The target was a YlbF family regulator from Bacillota.

Target sequence: MKKMTIIEKAHELGEMIKASKEMEALSLAEKVQQEDSDAQQLIADFNIKRLNLAREIQGGKISEEEAIKKNNEAFSEMVEKSESIKKYVEAKKQFDNLVNSVNNVINIYIMGEQQGCTHNCSTCGGCH

Starting nanobody, numbered sequentially along its chain: QVQLQESGGGLVQAGGSLRLSCAASGRAFYLQDMGWYRQAPGKERELVATISILGSTFYADSVRGRFTIARDNAKNTVYLQMNSLNPEDTAVYYCNAQNDRYMYSLAGFYWGQGTQVTVSS

Predicted starting complex, target first:
Amino acid sequence: MKKMTIIEKAHELGEMIKASKEMEALSLAEKVQQEDSDAQQLIADFNIKRLNLAREIQGGKISEEEAIKKNNEAFSEMVEKSESIKKYVEAKKQFDNLVNSVNNVINIYIMGEQQGCTHNCSTCGGCH
Amino acid sequence: QVQLQESGGGLVQAGGSLRLSCAASGRAFYLQDMGWYRQAPGKERELVATISILGSTFYADSVRGRFTIARDNAKNTVYLQMNSLNPEDTAVYYCNAQNDRYMYSLAGFYWGQGTQVTVSS
């Protein structure tokens, strides 16, 4: 049997991710959200609010810390108002967890086996 | 650090067509949703169309059937084909993009500087 190249293995990994339950759930939730006109308007309103917060930081009207707090509040309010947005955010989180797990495995071999990175990448400064 | 640059705006007669482009540069891989908004003088900025990285689209009612959004992920570029233009479409059109890793934060959220579209009667 012919030995596979790195790129051929990456294709196999990509196909497995595309066929995963996490990708399937994300794709379904995305479609439902995209077909939900009320959700799309809520997302647009949120994006415009984020634009205005960025302008307020640049204009010196609020600090970055205040803007982050207002952004998090606006996001929570948006998610609470829409079931399709809530389901999308949940599916996206699960998919991102899968992708992060894949990246963590790859990083073990690139960075070598280090105990701090294999357990707590969110708290380890070297786990990009 | 992503920069968005719109192009393709201009003056066109009613009934005409324009194609807007928005190229993302810098660290633009993993962009999630991209889209177009517009702002007419004296009005609030409004959604025109969005497209996800997976290709799902949404259109505002005022443009549905006349405008088409598309993206080329290899070029990190989003397009807006605008057909059957009328004077009410006159606005500055802004490209928007969201970085996948910062979906709900202030980081990874980008706007272009806009391109003017003017539709004369």
């Amino acid at each position: 049997m012919k030995k596979m190249t790195i790129i051929e293995k990456a294709h196999e990994l990509g196909e497995m991710i595309k066929a995963s339950k996490e990708m399937e759930a994300l794709s379904l939730a995305e479609k439902v959200q995209q077909e939900d006109s009320d959700a799309q308007q809520l997302i647009a309103d949120f994006n415009i609010k984020r634009l205005n917060l960025a302008r307020e930081i640049q204009g010196g009207k609020i600090s970055e810390e205040e803007a982050i707090k207002k952004n998090n509040e606006a996001f929570s309010e948006m998610v609470e108002k829409s079931e399709s947005i809530k389901k999308y955010v949940e599916a996206k989180k699960q998919f991102d967890n899968l992708v992060n797990s894949v990246n963590n495995v790859i990083n073990i071999y690139i960075m070598g086996e280090q105990q701090g990175c294999t357990h707590n990448c969110s708290t380890c400064g070297g786990c990009h | 650090q992503v920069q968005l640059q719109e192009s393709g705006g201009g003056l066109v007669q009613a009934g005409g067509s324009l194609r807007l482009s928005c190229a993302a540069s810098g660290r633009a891989f993993y962009l999630q949703d991209m889209g177009w908004y517009r702002q007419a003088p004296g009005k609030e900025r409004e959604l025109v169309a969005t497209i996800s990285i997976l290709g799902s689209t949404f259109y505002a009612d005022s443009v549905r059937g006349r405008f088409t959004i598309a993206r080329d992920n290899a070029k990190n570029t989003v397009y807006l084909q605008m057909n059957s233009l009328n004077p009410e479409d006159t606005a500055v059109y802004y490209c928007n993009a969201q970085n996948d890793r910062y979906m709900y934060s202030l980081a990874g959220f980008y706007w272009g500087q806009g391109t003017q579209v003017t539709v004369s009667s």

All the structures and changes in binding described here were computed, and none was measured.

With Ser52Thr in CDR2, the binder was predicted to form its complex with the target more readily. Serine had hydrogen-bonded to the target's Glu30 and rested against it. Threonine did both and also reached the target's Gln34. It seems the extra methyl group added packing without costing the hydroxyl its partner. This design became the template, the best so far and the basis for further replacements.

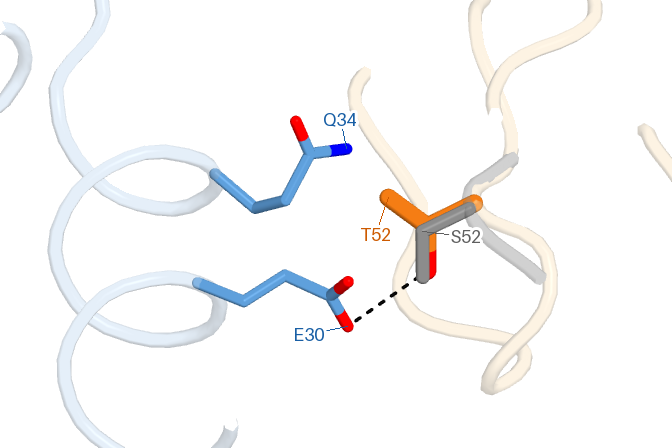
Ser52Thr beside Glu30 and Gln34, with the old side chain in gray, the new one in orange and target residues in blue. Dashes in these pictures mark polar contacts in a single prediction; a bond that most other predictions lack is treated as absent in the text.

Under Leu54Gln in CDR2, with Leu106Phe and Phe109Lys in CDR3, predicted binding was far worse. Glutamine lay against the target's Glu30, as leucine had. The ring at 106 kept the target's Ala67 and found Ala54 and Ile57, but left Arg50, Leu53 and Asn71. Lysine made no lasting contact where phenylalanine had covered the target's Asn47 and Arg50. A positive charge near that arginine may have been unwelcome, though the three effects could not be separated.

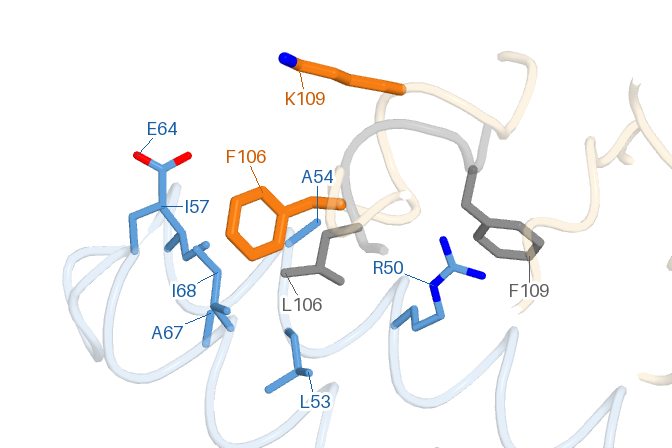
Leu106Phe and Phe109Lys, with the target's Arg50, Leu53, Ala54, Ile57 and Ala67.

Phe58Tyr, in CDR2, left the binder about as potent as the template in the prediction. Both rings lay against the target's Ser37 and Gln40, and tyrosine also touched Gln34. This polar patch evidently had room for a hydroxyl, but offered it no hydrogen bond. The template stayed as it was.

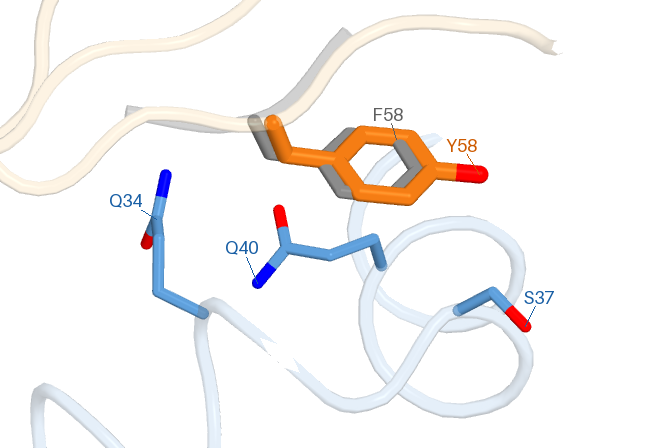
Phe58Tyr beside the target's Gln34, Ser37 and Gln40.

The binder with Leu54Val and Tyr104Thr was a far weaker predicted hit than the template. The shorter valine only grazed the target's Glu30. In CDR3, Tyr104 had packed against the target's Phe46 and Phe75, while its backbone hydrogen-bonded to Asn71. Threonine kept that bond and Phe75 but lost Phe46. Both side chains had shrunk, so poorer filling of the surface was a plausible cause.

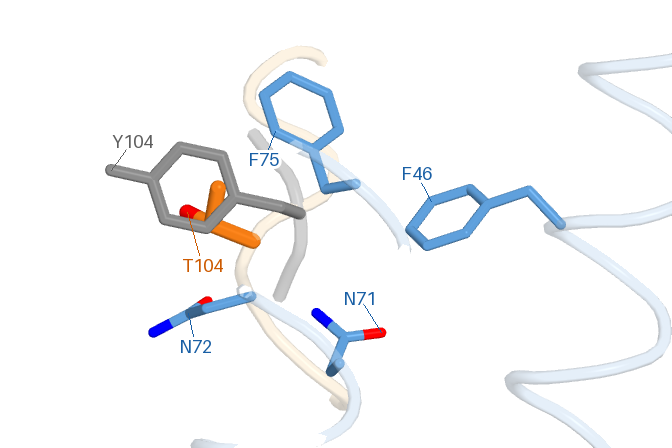
Tyr104Thr among the target's Phe46, Asn71 and Phe75.

For Leu54Val, Tyr104Arg and Leu106Phe together, the modelled interface was likely worse than the template's. Valine again hardly reached the target's Glu30. Arginine touched Phe75 but lost Phe46 and the backbone bond to Asn71, which now bonded to the binder's Met103. Phe106 spread over the target's Arg50, Leu53, Ile57, Ala67 and Ile68. A charged chain was probably a poor substitute for a ring among aromatic neighbors, although it was not tested alone.

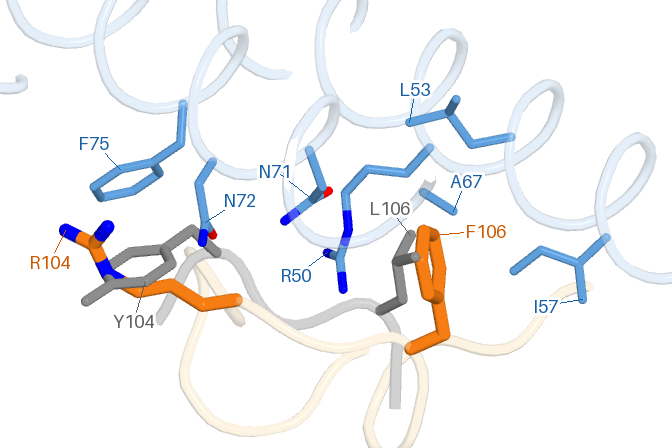
Leu106Phe and Tyr104Arg, with the target's Arg50, Leu53, Ile57, Ala67, Asn71 and Phe75.

When the binder took on Leu54Phe and Ser56Asn, both in CDR2, its complex was expected to form more readily. Leucine had touched only the target's Glu30, whereas phenylalanine stretched along the helix to Met23, Leu26 and Ser27 as well. Asparagine preserved serine's packing and backbone bond with Gln34, and added a hydrogen bond to Glu30 and contact with Lys31. Either the wider nonpolar cover or the new polar bond could have helped. The pair was carried forward into the template.

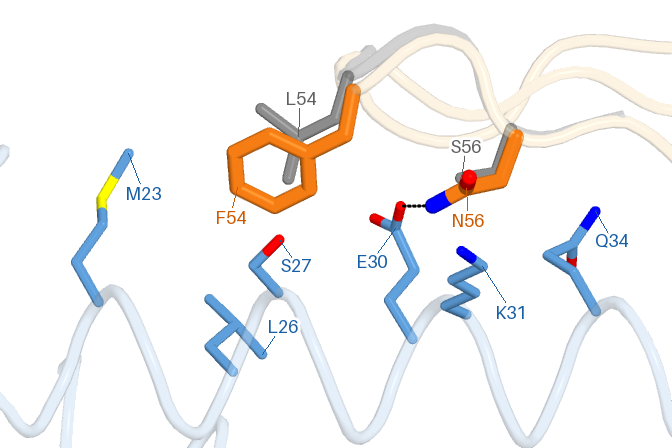
Leu54Phe and Ser56Asn along the target's Met23, Leu26, Ser27, Glu30, Lys31 and Gln34.

Under Gln98Val in CDR3, computed binding was essentially unaffected. Glutamine had hydrogen-bonded to the target's Arg50, which valine could only brush. However, the backbone of the binder's Met103 picked up a bond to that same arginine, perhaps making up the difference. The template kept its glutamine.

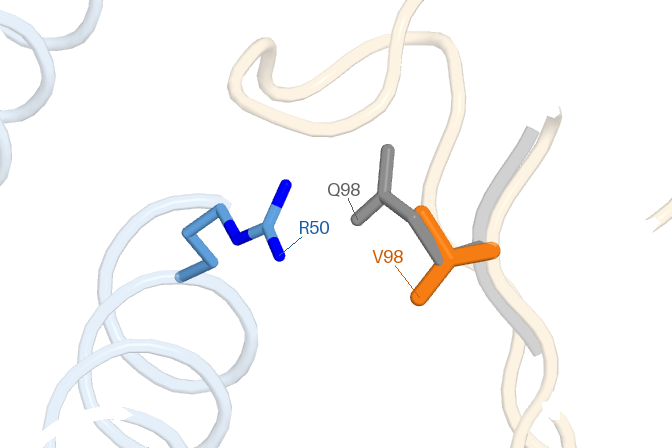
Gln98Val beside the target's Arg50.

Phe54Leu with Met103Pro rendered the binder, by prediction, about as potent as the template. Leucine held the target's Ser27 and Glu30 but let go of Met23 and Leu26. In CDR3, proline gave up methionine's packing against the target's Tyr88 and Lys92, while the backbone there bonded to Arg50. Either the lost contacts mattered little or the new bond, and perhaps a stiffer loop, offset them. Neither replacement was kept.

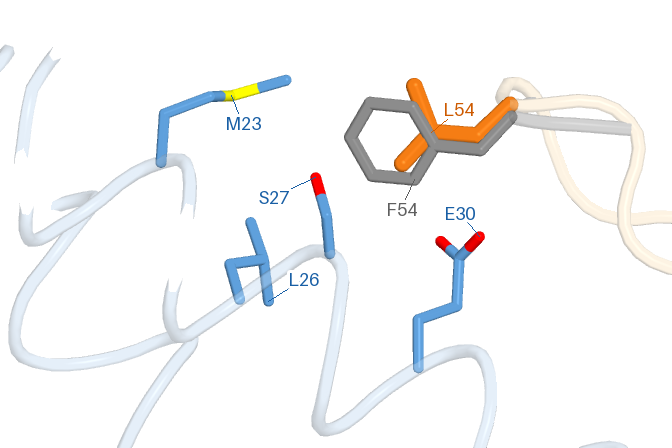
Phe54Leu beside the target's Met23, Leu26, Ser27 and Glu30.

The binder with Phe58Tyr, Asp100Ala and Phe109Ala was a stronger predicted hit than the template. Tyrosine sat on the target's Ser37 and Gln40, just as phenylalanine had. In CDR3, Asp100 had scarcely touched the target's Lys92, and with alanine there the backbone hydrogen-bonded to it. Ala109 surrendered the ring's packing on Asn47 and most of its contact with Arg50.

Because Phe58Tyr alone had made little difference earlier, the alanines were the likelier source of the gain. Smaller side chains may have let the loop settle, but the contacts did not fully explain the result. All three replacements entered the template.

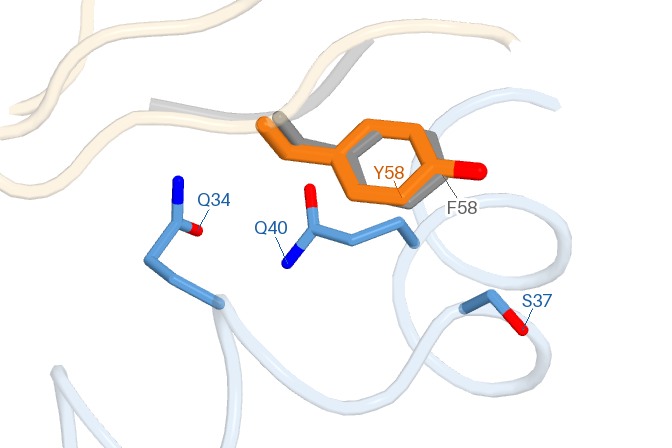
Phe58Tyr with the target's Gln34, Ser37 and Gln40.

With Tyr58Leu and Tyr104Ser, the predicted interface was likely far worse than the template's. Leucine kept the target's Gln40 but lost Ser37. Tyr104 had by now been nestled among the target's Phe46, Phe75, Met78 and Val89, and serine retained only Phe75 and the backbone bond to Asn71. A small polar residue would leave that hydrophobic pocket largely empty, which probably contributed to the drop.

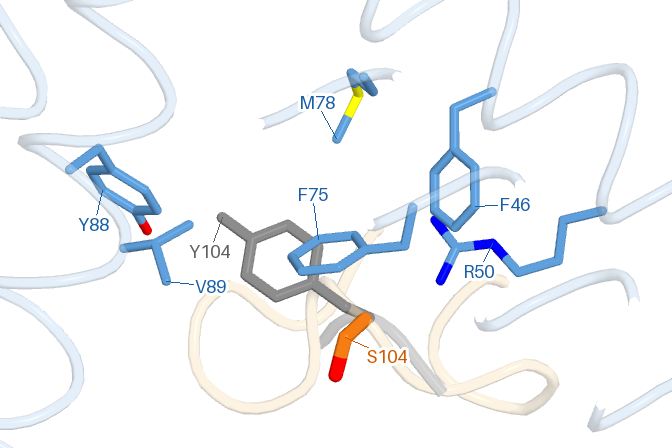
Tyr104Ser among the target's Phe46, Phe75, Met78, Tyr88 and Val89.

Given Leu106Arg alone, the binder was predicted to form its complex far less readily. Leucine had fitted against the target's Leu53, Ala67, Ile68 and Asn71. With arginine, the binder adopted a different pose, and residue 106 was left with a backbone hydrogen bond to the target's Glu64. Burying a charge in a mostly nonpolar site is costly, and that may have been enough to upset the whole arrangement.

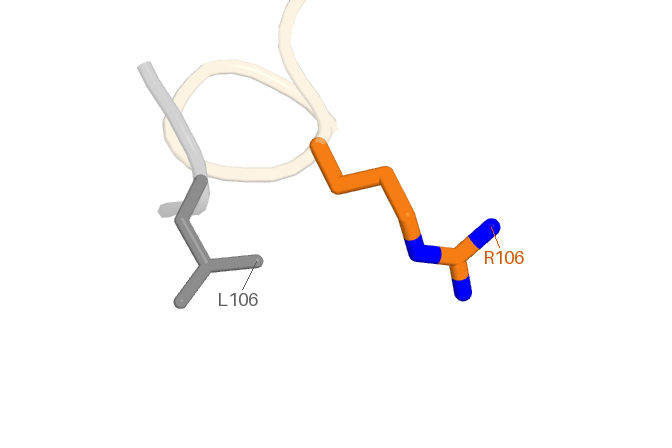
Leu106Arg, with the old binder laid onto the new pose and no target residue near enough to be drawn.

Under Thr50Lys and Phe54Tyr, both in CDR2, modelled binding was far worse. The binder's Thr50 had hydrogen-bonded to the target's Gln34 and Gln40, and lysine kept only the bond to Gln40. Tyrosine held Met23 and Glu30 but lost Leu26 and Ser27. The long lysine may have crowded a spot suited to a short polar residue, or the added hydroxyl may have shifted the ring.

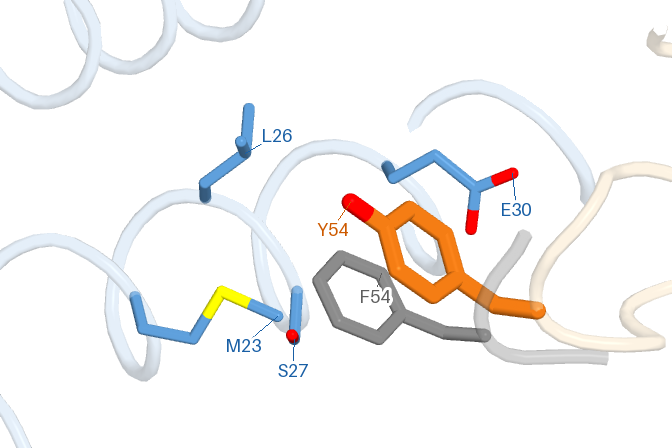
Phe54Tyr beside the target's Met23, Leu26, Ser27 and Glu30.

Thr57Ser and Tyr58His in CDR2, with Gly108Phe in CDR3, made the binder far less potent in the prediction. Residue 57 stayed at the fringe of the target's Gln34, and residue 108 at the fringe of Arg50. Histidine kept Ser37 and Gln40, and even packed on Gln34 and bonded to its backbone. Meanwhile, the binder's Leu106 slipped off the target's Leu53 and Ile68 toward Arg50. Losing a flexible glycine may have distorted CDR3, though no design isolated that effect.

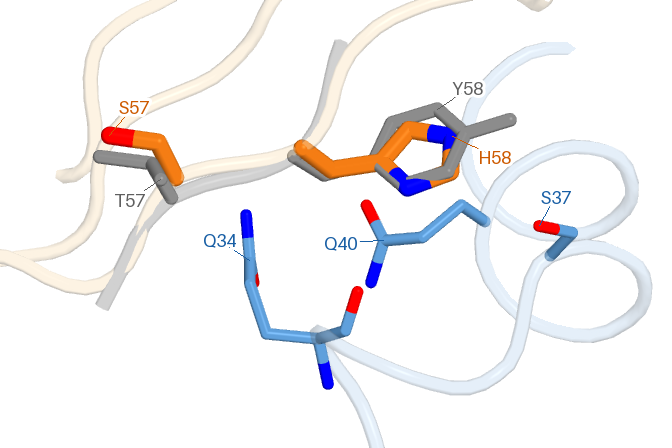
Tyr58His and Thr57Ser near the target's Gln34, Ser37 and Gln40.

The binder with Thr52Ser and Ala109Leu was a weaker computed hit than the template. Serine kept the hydrogen bond to the target's Glu30 but lost the packing on Gln34, undoing the first design. Leucine restored contact with the target's Asn47 and Arg50, yet this did not rescue the pair. The result fitted a preference for threonine at 52, and left the effect of bulk at 109 uncertain.

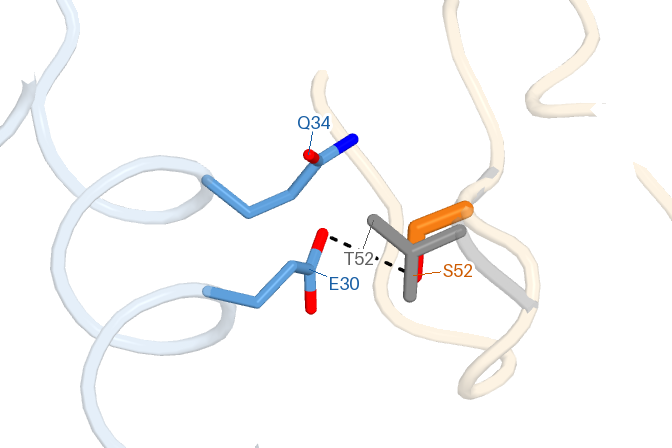
Thr52Ser beside the target's Glu30 and Gln34.

For Asp33Val in CDR1 with Leu106Phe, the predicted interface was likely on a par with the template's. Valine removed a negative charge near the target's Glu30 but made no stable contact of its own. Phenylalanine kept all of leucine's partners and added the target's Ala54 and Ile57. The site thus appeared to accept a ring, suggesting that the earlier losses involving Leu106Phe owed more to the accompanying replacements. The template was unchanged.

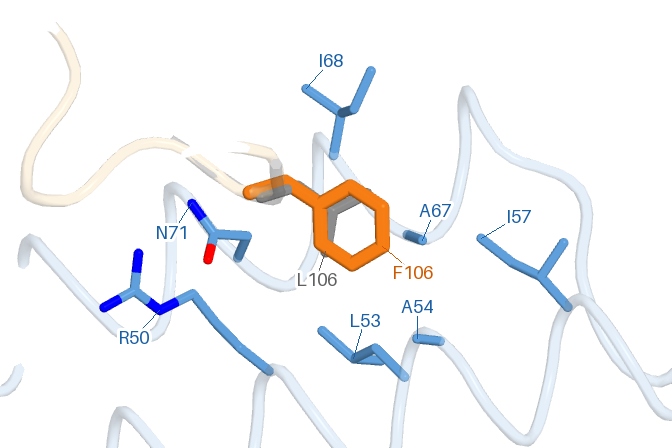
Leu106Phe among the target's Leu53, Ala54, Ile57, Ala67, Ile68 and Asn71.

When the binder underwent Phe54Met, Asn56Gly and Leu106Ile, its complex was expected to form about as readily as the template's. Methionine covered the target's Met23, Ser27 and Glu30, missing only Leu26. Glycine lost the bond to Glu30 and the contact with Lys31, and barely met Gln34. Isoleucine traded the target's Ile68 for Ala54. Keeping sizeable hydrophobic residues at 54 and 106 seemed sufficient, and the asparagine looked dispensable in this setting. None of the three was adopted.

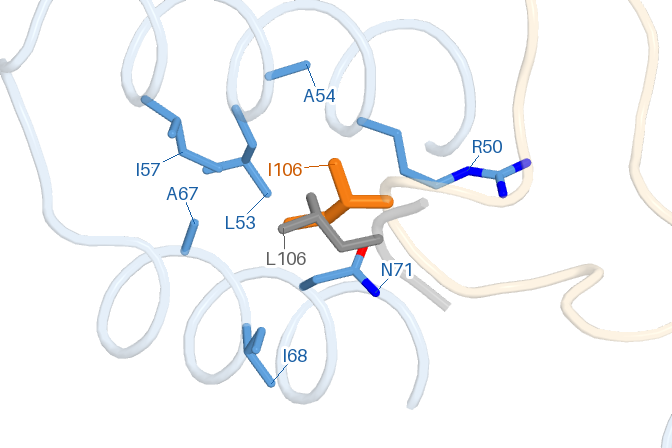
Leu106Ile among the target's Leu53, Ala54, Ala67, Ile68 and Asn71.

Under Asp33Arg, Thr52Ser and Ala109Leu, predicted binding was worse. Arginine removed the like-charge pairing with the target's Glu30, but hydrogen-bonded to Gln40 instead of forming a salt bridge. Ser52 again lost Gln34, Leu109 again packed on Asn47 and Arg50, and the binder's Ala100 lost its backbone bond to the target's Lys92. The replacements at 52 and 109 had already fared worse without arginine, so reversing the charge brought no evident rescue.

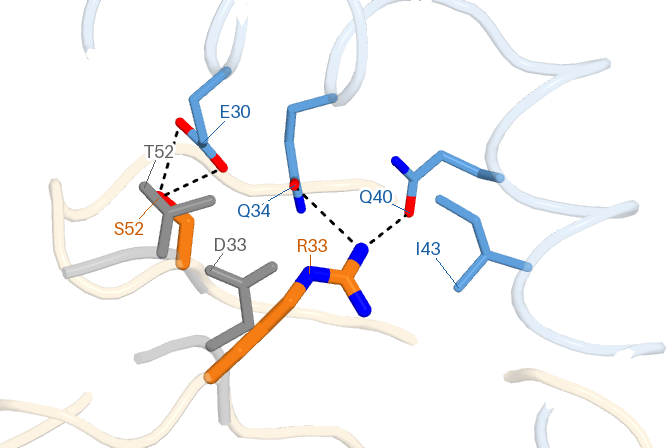
Thr52Ser and Asp33Arg, with the target's Glu30, Gln34, Gln40 and Ile43.

The best design overall was therefore the template carrying Ser52Thr, Leu54Phe, Ser56Asn, Phe58Tyr, Asp100Ala and Phe109Ala. It was predicted to bind far better than the starting nanobody, with a confidently modelled interface.

Final sequence: QVQLQESGGGLVQAGGSLRLSCAASGRAFYLQDMGWYRQAPGKERELVATITIFGNTYYADSVRGRFTIARDNAKNTVYLQMNSLNPEDTAVYYCNAQNARYMYSLAGAYWGQGTQVTVSS

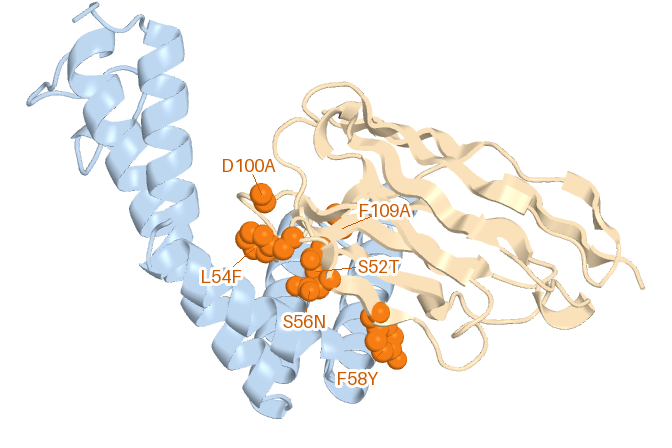
The whole final complex, with the target in pale blue, the binder in pale orange and the side chains that differ from the start as orange spheres.

What the predictions favored for this target was a pair of hydrophobic anchors in CDR3. One was Tyr104, in the pocket formed by the target's Phe46, Phe75, Met78 and Val89. The other was leucine at 106, against the target's Leu53, Ala67 and Ile68, where isoleucine or phenylalanine also appeared acceptable. Alanines at 100 and 109 were favored as part of a combination. The binder's framework residues Tyr37, Arg45, Leu47 and Trp111 also met the target, along the helix from Gln40 to Leu51, but were never varied.

In CDR2, the predictions favored threonine at 52, bonding to the target's Glu30 and packing on Gln34. They also favored a sizeable nonpolar residue at 54, and phenylalanine or tyrosine at 58. Thr50, which bridged the target's Gln34 and Gln40, looked worth keeping, while binder positions 33, 56, 98 and 103 appeared more forgiving.

The clearest thing to avoid was arginine at 106. Every design that removed the ring at 104 also lost predicted binding, as did those with lysine at 50 or 109 or a ring at 108, although each carried other replacements too. Extra contacts alone did not reliably improve a design, and the predictions favored keeping both anchors seated while refining the fit around the target's Glu30.